User: What chemical problem does this site on the CVNH domain-containing protein from Rhizobiaceae pose for a nanobody?

Target: MRSLALFAACGCVSGVSIAAPTFLDGAYGNAEGCIYAKTGESSGADAFFLLNDEGITTATAYCQFEGTAAKTASGFSIRTRCDAEGEVGPKETVALDRSAMGYTIRFNDGTTWGPLSQCRR

Starting nanobody: QVQLVESGGGLVQPGGSLRLSCAASGFTISSYLMIWVRQAPGKGPEWIAYININGKPYRDDSTKGRFTISRDNAKNTLYLQMTSLKPEDTALYYCARRDLSRGFRFYRGPGTQVTVSS

Folding the sequences together gives this model.
Amino acid sequence: MRSLALFAACGCVSGVSIAAPTFLDGAYGNAEGCIYAKTGESSGADAFFLLNDEGITTATAYCQFEGTAAKTASGFSIRTRCDAEGEVGPKETVALDRSAMGYTIRFNDGTTWGPLSQCRR
Amino acid sequence: QVQLVESGGGLVQPGGSLRLSCAASGFTISSYLMIWVRQAPGKGPEWIAYININGKPYRDDSTKGRFTISRDNAKNTLYLQMTSLKPEDTALYYCARRDLSRGFRFYRGPGTQVTVSS
């Protein structure tokens, strides 16, 4: 009787069991964005903004975060791509600037959205 | 009223070159982030390059440096210089203006067809 002891090398890729790290301490939004976060439905307002670990949701667009957020002096920076109405946007780095009011999202042309307050649970 | 009109597409042999133009009216192109996008038949849209308001260009790695975005502010016109064209570059090419007011929108033109075939 020859017993072959197969050393099963763990075939697990080190990232398989690790969800993307959370880097925010919850969701942030304007009033309408935080309602959307709670209910899953827009109130029909002209604009809402919801920021979470996955991206930025607006009435017209979804901006998906890609990769890992990098810590900055004022908050974070992260690669993102915003898609709107079937159009795909470029990959760009956005800044998430923390203040007492919450987060302000700053685009590479200097345009900002916010400040966005932390949504209540 | 915002209009974008692309031109300069056509049939070209593999290895060839084309320069696409995007004439803008109703706004000043140097005031917005401007983008070239392409869409092949049966595929989703694919961004190629953008130029920021300060004139700094950015390119997607998928074209491996073969495509160069530029603009002429005096003519209010955006350009895409394409070189070393390949059959997989066959697509409808269009320009777009990114608008961040009211939560992110694109304004695009109807596009110009590029066909790379022998």

Expert: The site mixes nonpolar surface with acidic side chains, so a binder must cover the former without burying the latter unpartnered. Target A61, C82, A84, F107 and W113 lie in strands, and V88, G89 and P90 in a loop. The target's acids here are D46, E87, E92 and D109. All structures and binding effects here are computed predictions, not measurements. Numbering runs sequentially along each chain, without an antibody scheme.

User: The first step is R98->Y with G103->L, in the binder's CDR3. R98 forms salt bridges with target E92 and D109, while G103 grazes target F49, T58, T60 and W113. Is binding better, or not?

Expert: Not. It's predicted to be far worse, with no reliable placement on the target. Leaving two acids without a positive partner is a plausible cause, though the changes aren't separated. The start remains the running best.

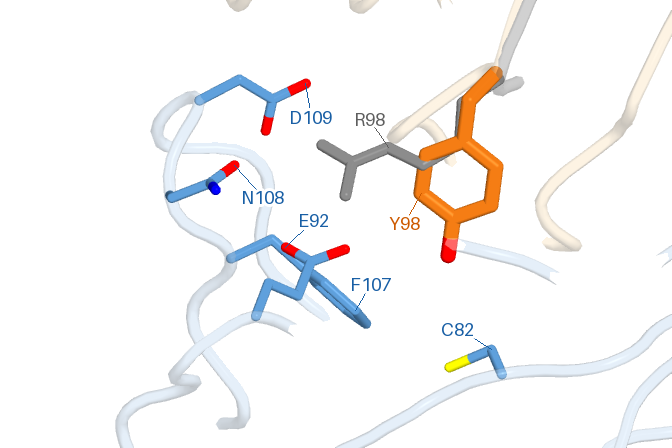
R98->Y overlaid on the earlier pose near target E92 and D109, with the old side chain gray, the new one orange and target residues blue. Here and below, any dashes link polar atoms that lie close in one sampled model; the discussion ignores those that don't recur across predictions.

User: Binder N52, in CDR2, hydrogen-bonds to the backbone of target N108, and R102, in CDR3, brushes target T60. Is this a worse binder after N52->H and R102->H?

Expert: Yes, it's predicted to bind far worse, and both are dropped. Its pose is uncertain, so I can only guess that histidine fails to reproduce the asparagine's hydrogen bond.

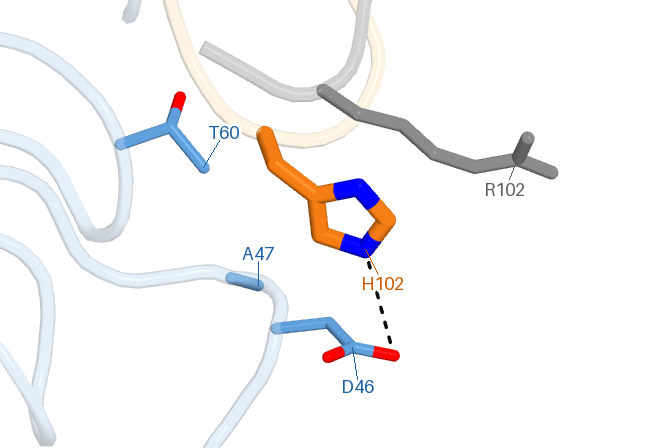
R102->H beside target D46, A47 and T60.

User: In CDR3, F104 rests against target C82 and W113 and makes a backbone hydrogen bond to target T60, which binder R105 only skims. Is binding impaired by F104->V and R105->S?

Expert: Not at all; predicted binding is enhanced, and both carry forward. V104 keeps the backbone bond and contacts target A61, C82, A84 and W113. S105 has no stable partner, and binder F106 loses target V88. The compact valine may fit this nonpolar patch better, though removing the arginine could also contribute.

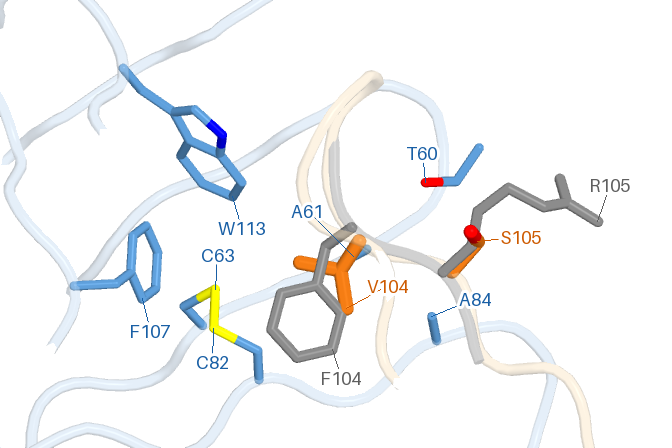
F104->V and R105->S with target T60, A61, C82, A84 and W113.

User: Binder I53, in CDR2, lies against target D109. R102 now has no lasting contact, and G103 grazes target F49 and W113. Are I53->L, R102->I and G103->L likely to be harmful?

Expert: No, they're predicted to be beneficial, and all join the running best. I102 lies against target D46 and A47, and L103 against target D46 and T60, while L53 hardly reaches target D109. Binder F106 regains target V88, but V104 loses target C82 and A84, and framework Y94 loses its packing against target E87. The added CDR3 coverage may outweigh those losses.

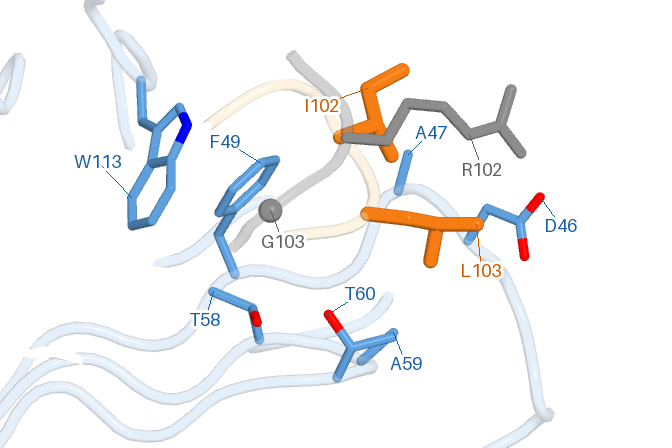
G103->L and R102->I with target D46, A47, F49 and T60.

User: Binder L33, in CDR1, touches target D109, while N54 in CDR2 and S105 have no stable contacts. Is binding better after L33->R, N54->Q and S105->R, or not?

Expert: Not. It's computed to be much worse, without a dependable pose, so the set is discarded. Perhaps R33 crowds binder R98, which already pairs with the nearby acids, but either other change could matter.

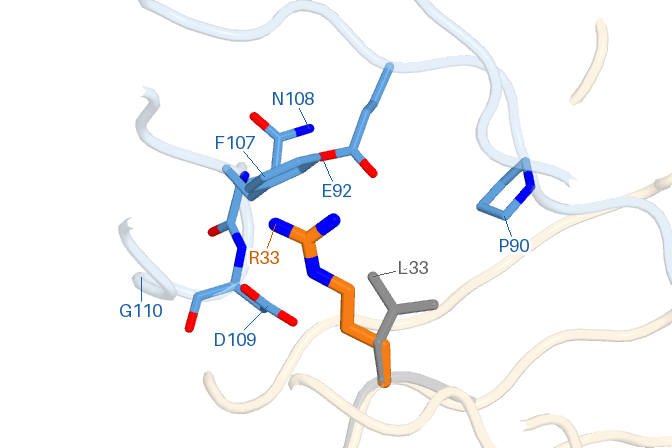
L33->R overlaid on the earlier pose, near target E92, N108 and D109.

User: With L33 against target D109, and R98 bridging target E92 and D109, does L33->R plus R98->Y make a worse binder than the running best?

Expert: No, it's predicted to bind better, and both are kept. R33 takes over both salt bridges and hydrogen-bonds to target N108, while Y98 settles against target P90. Binder I35 gains target G89, L53 gains a backbone hydrogen bond to target D109, and N52 bonds to target N108 without using that residue's backbone. Binder L100 loses target T111.

Each change appears earlier in a losing set, one leaving these acids no arginine and the other potentially two. This suggests that they favor a single positive partner, and that supplying it from CDR1 frees position 98 to cover the proline.

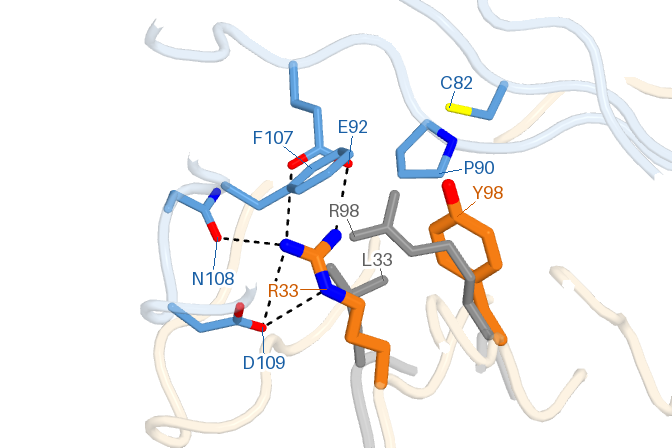
L33->R and R98->Y with target P90, E92, N108 and D109.

User: Besides R33's bonds, CDR2's Y50 touches target P90 and hydrogen-bonds to target N108, and N54 now touches target D109. Is binding impaired by R33->H, Y50->F and N54->H?

Expert: Yes, severely impaired in the prediction, and none is kept. No trustworthy pose emerges. Histidine is short and mostly neutral, and phenylalanine lacks tyrosine's hydroxyl, so the polar network probably suffers.

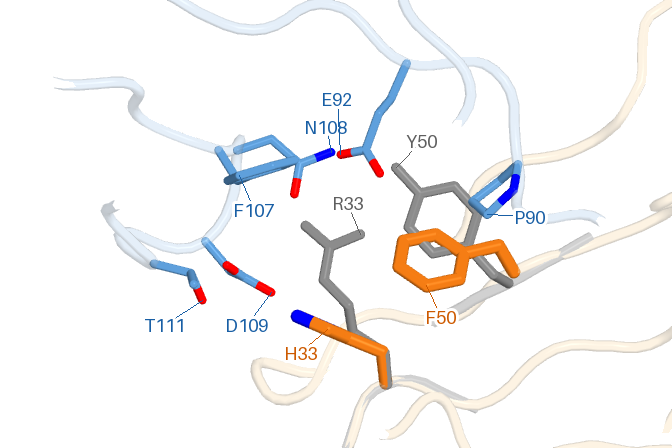
R33->H and Y50->F overlaid on the earlier pose, near target P90, E92, N108 and D109.

User: Y98 covers target P90, and I102 covers target D46 and A47. Are Y98->L and I102->Y likely to be harmful?

Expert: Yes, they're predicted to be very harmful, so the running best stands. L98 scarcely reaches the proline, Y102 contacts target D46 and F49, and binder I35 loses target G89. Leucine may cover the proline loop less well than an aromatic ring, though Y102 may share the blame.

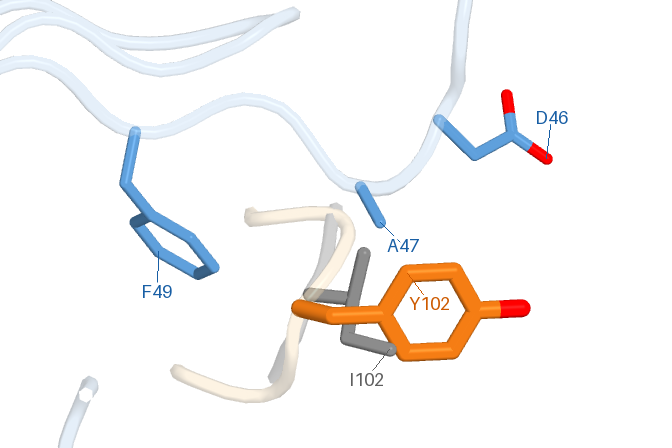
I102->Y with target D46, A47 and F49.

User: R33 holds the two acids. In CDR3, L100 contacts target F107 and W113, with a backbone hydrogen bond to the latter, and V104 contacts target T60, A61 and W113. Is binding better after R33->W, L100->E and V104->L, or not?

Expert: Not. Modelled binding is far worse, the placement is unresolved, and all are dropped. Removing a positive charge and adding a negative one probably suits this acidic site poorly, especially where leucine covers aromatic rings.

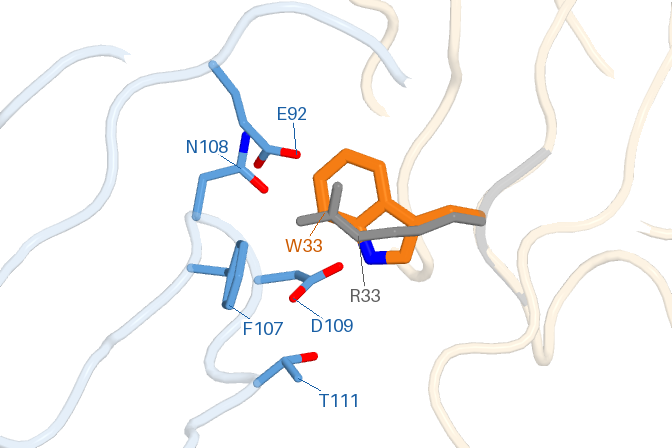
R33->W overlaid on the earlier pose, near target E92, N108 and D109.

User: L53 touches target D109 and bonds to it through its own backbone, while L103 touches target D46. Is this a worse binder after L53->N and L103->R?

Expert: Yes, it's expected to bind far worse, and neither stays. The pose shifts, with R103 lying against target C82, F107 and W113 and bridging target E92 and D109. CDR3 gains other contacts too, but N53 only skims target D109, and binder I35, N54 and Y94 lose interactions with target G89, D109 and E87, respectively. A second arginine drawn to these acids may pull the interface out of register.

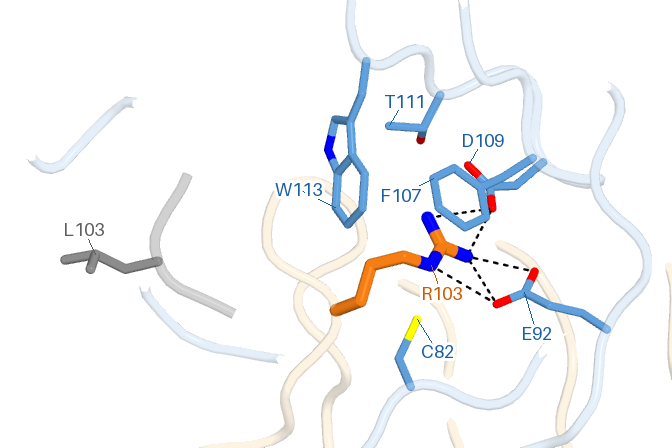
L103->R with the old binder overlaid on the new pose, near target E92, F107, D109 and W113.

User: Y98 sits on target P90, and V104 meets target T60, A61 and W113. Is binding impaired by Y98->K and V104->T?

Expert: Yes, predicted binding is greatly impaired, with no credible pose, and both are dropped. Lysine may compete with binder R33, while threonine brings a hydroxyl to a largely nonpolar patch.

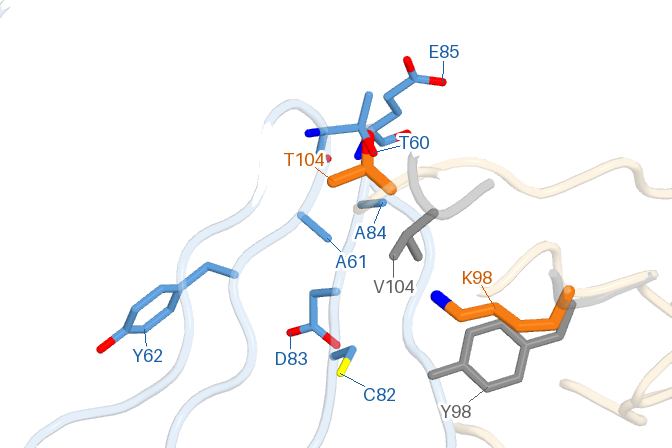
V104->T and Y98->K overlaid on the earlier pose, with target T60, A61, C82 and A84.

User: Given L53's contacts with target D109 and Y98's with target P90, are L53->Y and Y98->I likely to be harmful?

Expert: Yes, likely harmful by the prediction, so neither is kept. I98 still touches the proline, and Y53 touches target D109 and bonds to its backbone. However, binder R33 loses its salt bridge to that aspartate, N54 loses contact with it, and I102 leaves target D46. The cost seems to fall on other interactions.

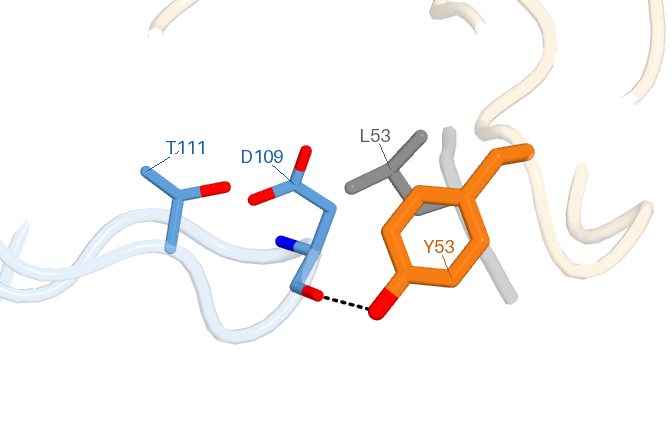
L53->Y with target D109 and T111.

User: CDR1's I35 covers target G89 and P90, I102 covers target D46 and A47, and CDR3's F106 spans target A84, E87, V88 and G89. Is binding better after I35->F, I102->E and F106->H, or not?

Expert: Not. It's predicted to be much worse, and the running best holds. Without a reliable pose, the causes are conjecture: crowding at position 35, repulsion between glutamate and target D46, or poorer nonpolar coverage by histidine.

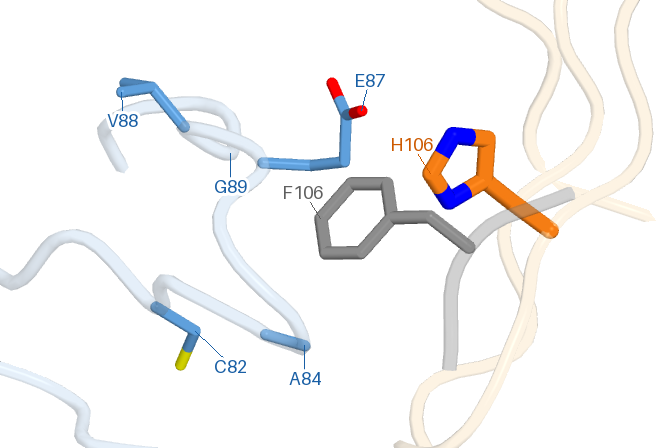
F106->H with target A84, E87, V88 and G89.

User: R33 pairs with target E92 and D109, and L103 rests on target D46. Do R33->I and L103->D make a worse binder?

Expert: Yes, it's computed to bind far worse, with no settled pose, and both are discarded. Isoleucine cannot form salt bridges, and the new aspartate probably repels the target's acids.

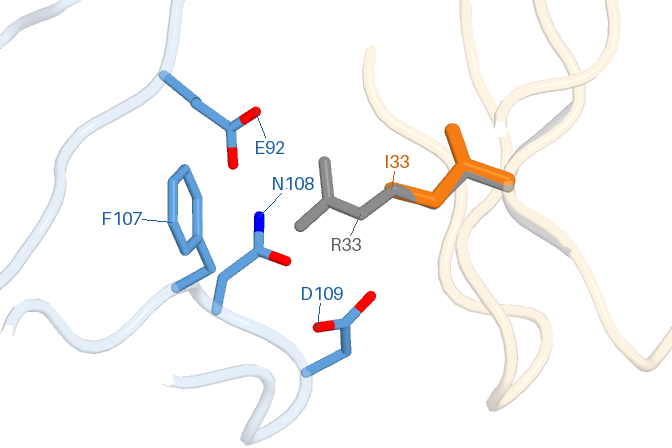
R33->I overlaid on the earlier pose, near target E92, N108 and D109.

User: N54 touches target D109, I102 target D46 and A47, and V104 target T60, A61 and W113. Is binding impaired by N54->Q, I102->D and V104->F?

Expert: Yes, heavily impaired in the model, so none carries forward. Q54 adds a bond to target D109's backbone, but D102 finds no stable partner. F104 contacts target A61, C82 and A84 without T60 or W113, and binder F106 loses target A84. Charge repulsion at 102 and crowding between the phenylalanines are both plausible.

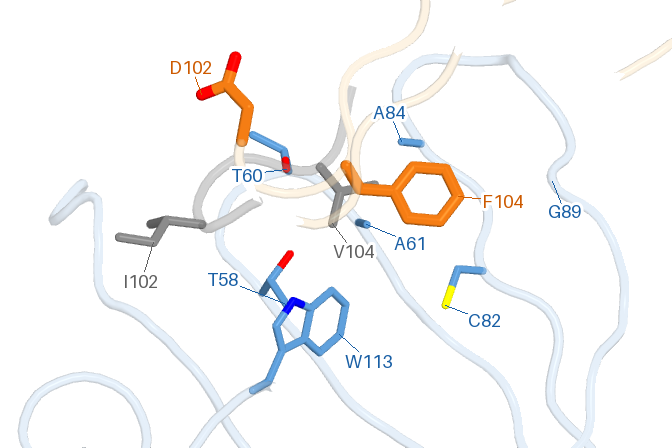
V104->F and I102->D with target T60, A61, C82, A84 and W113.

User: R33 bridges target E92 and D109, N52 bonds to target N108 and touches target D109, and L103 meets target D46. Are R33->Y, N52->K and L103->K likely to be harmful?

Expert: Yes, they're predicted to be very harmful, leaving no convincing pose, and all are dropped. Lysines placed elsewhere apparently cannot stand in for R33, which suggests that the position of a charge matters more than the total.

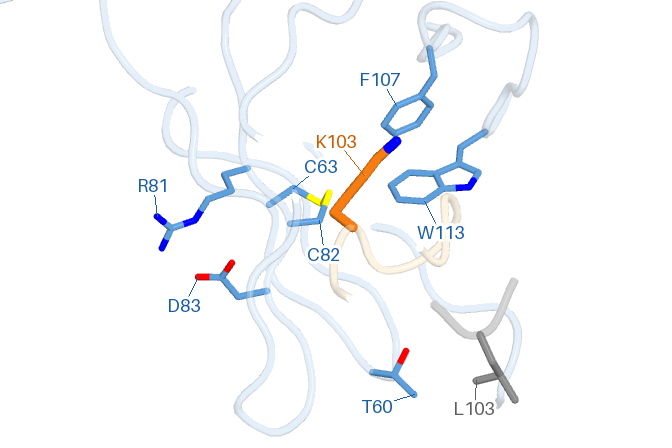
L103->K overlaid on the earlier pose, near target T60, C82, F107 and W113.

User: I102 lies on target D46 and A47, and V104 meets target T60, A61 and W113. Is binding better after I102->G and V104->F, or not?

Expert: Not. It's predicted to be worse, and both are dropped. G102 only grazes target D46, F49 and W113. F104 keeps the backbone bond to target T60 and contacts target A61, C82 and A84, while binder F106 loses target A84 and G89. Again the larger ring seems to displace its neighbor, and glycine gives up side-chain packing.

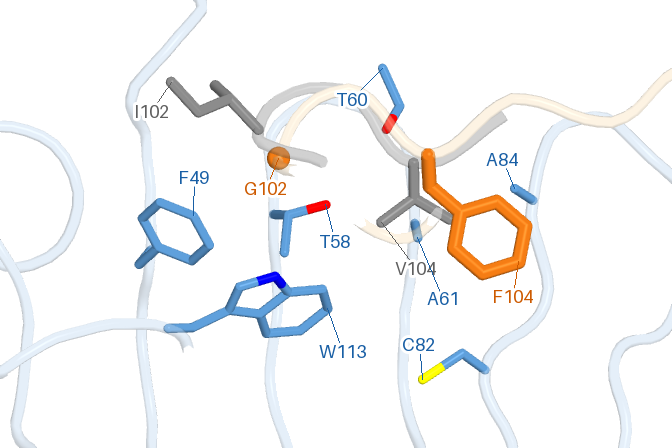
V104->F and I102->G with target F49, T60, A61, C82, A84 and W113.

User: Which design is best overall?

Expert: The one from the sixth step, carrying L33->R, I53->L, R98->Y, R102->I, G103->L, F104->V and R105->S. It's predicted to bind far better than the start, and its interface is modelled with confidence.

Final nanobody: QVQLVESGGGLVQPGGSLRLSCAASGFTISSYRMIWVRQAPGKGPEWIAYINLNGKPYRDDSTKGRFTISRDNAKNTLYLQMTSLKPEDTALYYCARYDLSILVSFYRGPGTQVTVSS

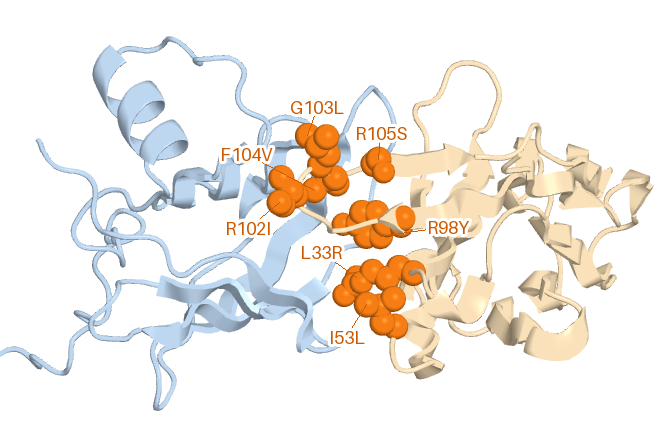
The whole final complex, with the target pale blue, the binder pale orange and the side chains that differ from the start as orange spheres.

User: So what does this target want from a binder?

Expert: The predictions favor a single arginine for target E92 and D109, best placed at binder position 33, with Y50 and N52 hydrogen-bonding to target N108. They favor aromatic and aliphatic cover for the target loop from E87 to P90, supplied by binder I35, P45, W47, Y50, Y98 and F106, with Y94 bonding to target E87. In the middle of CDR3 they favor aliphatic side chains: L100 on target F107 and W113, I102 and L103 beside target D46, and a compact valine at 104, its backbone bonded to target T60.

They disfavor leaving the acid pair without its arginine, adding a competing positive charge, placing acids at binder positions 100, 102 or 103, and enlarging position 104. Every step combines changes, so these preferences for single positions remain inferences.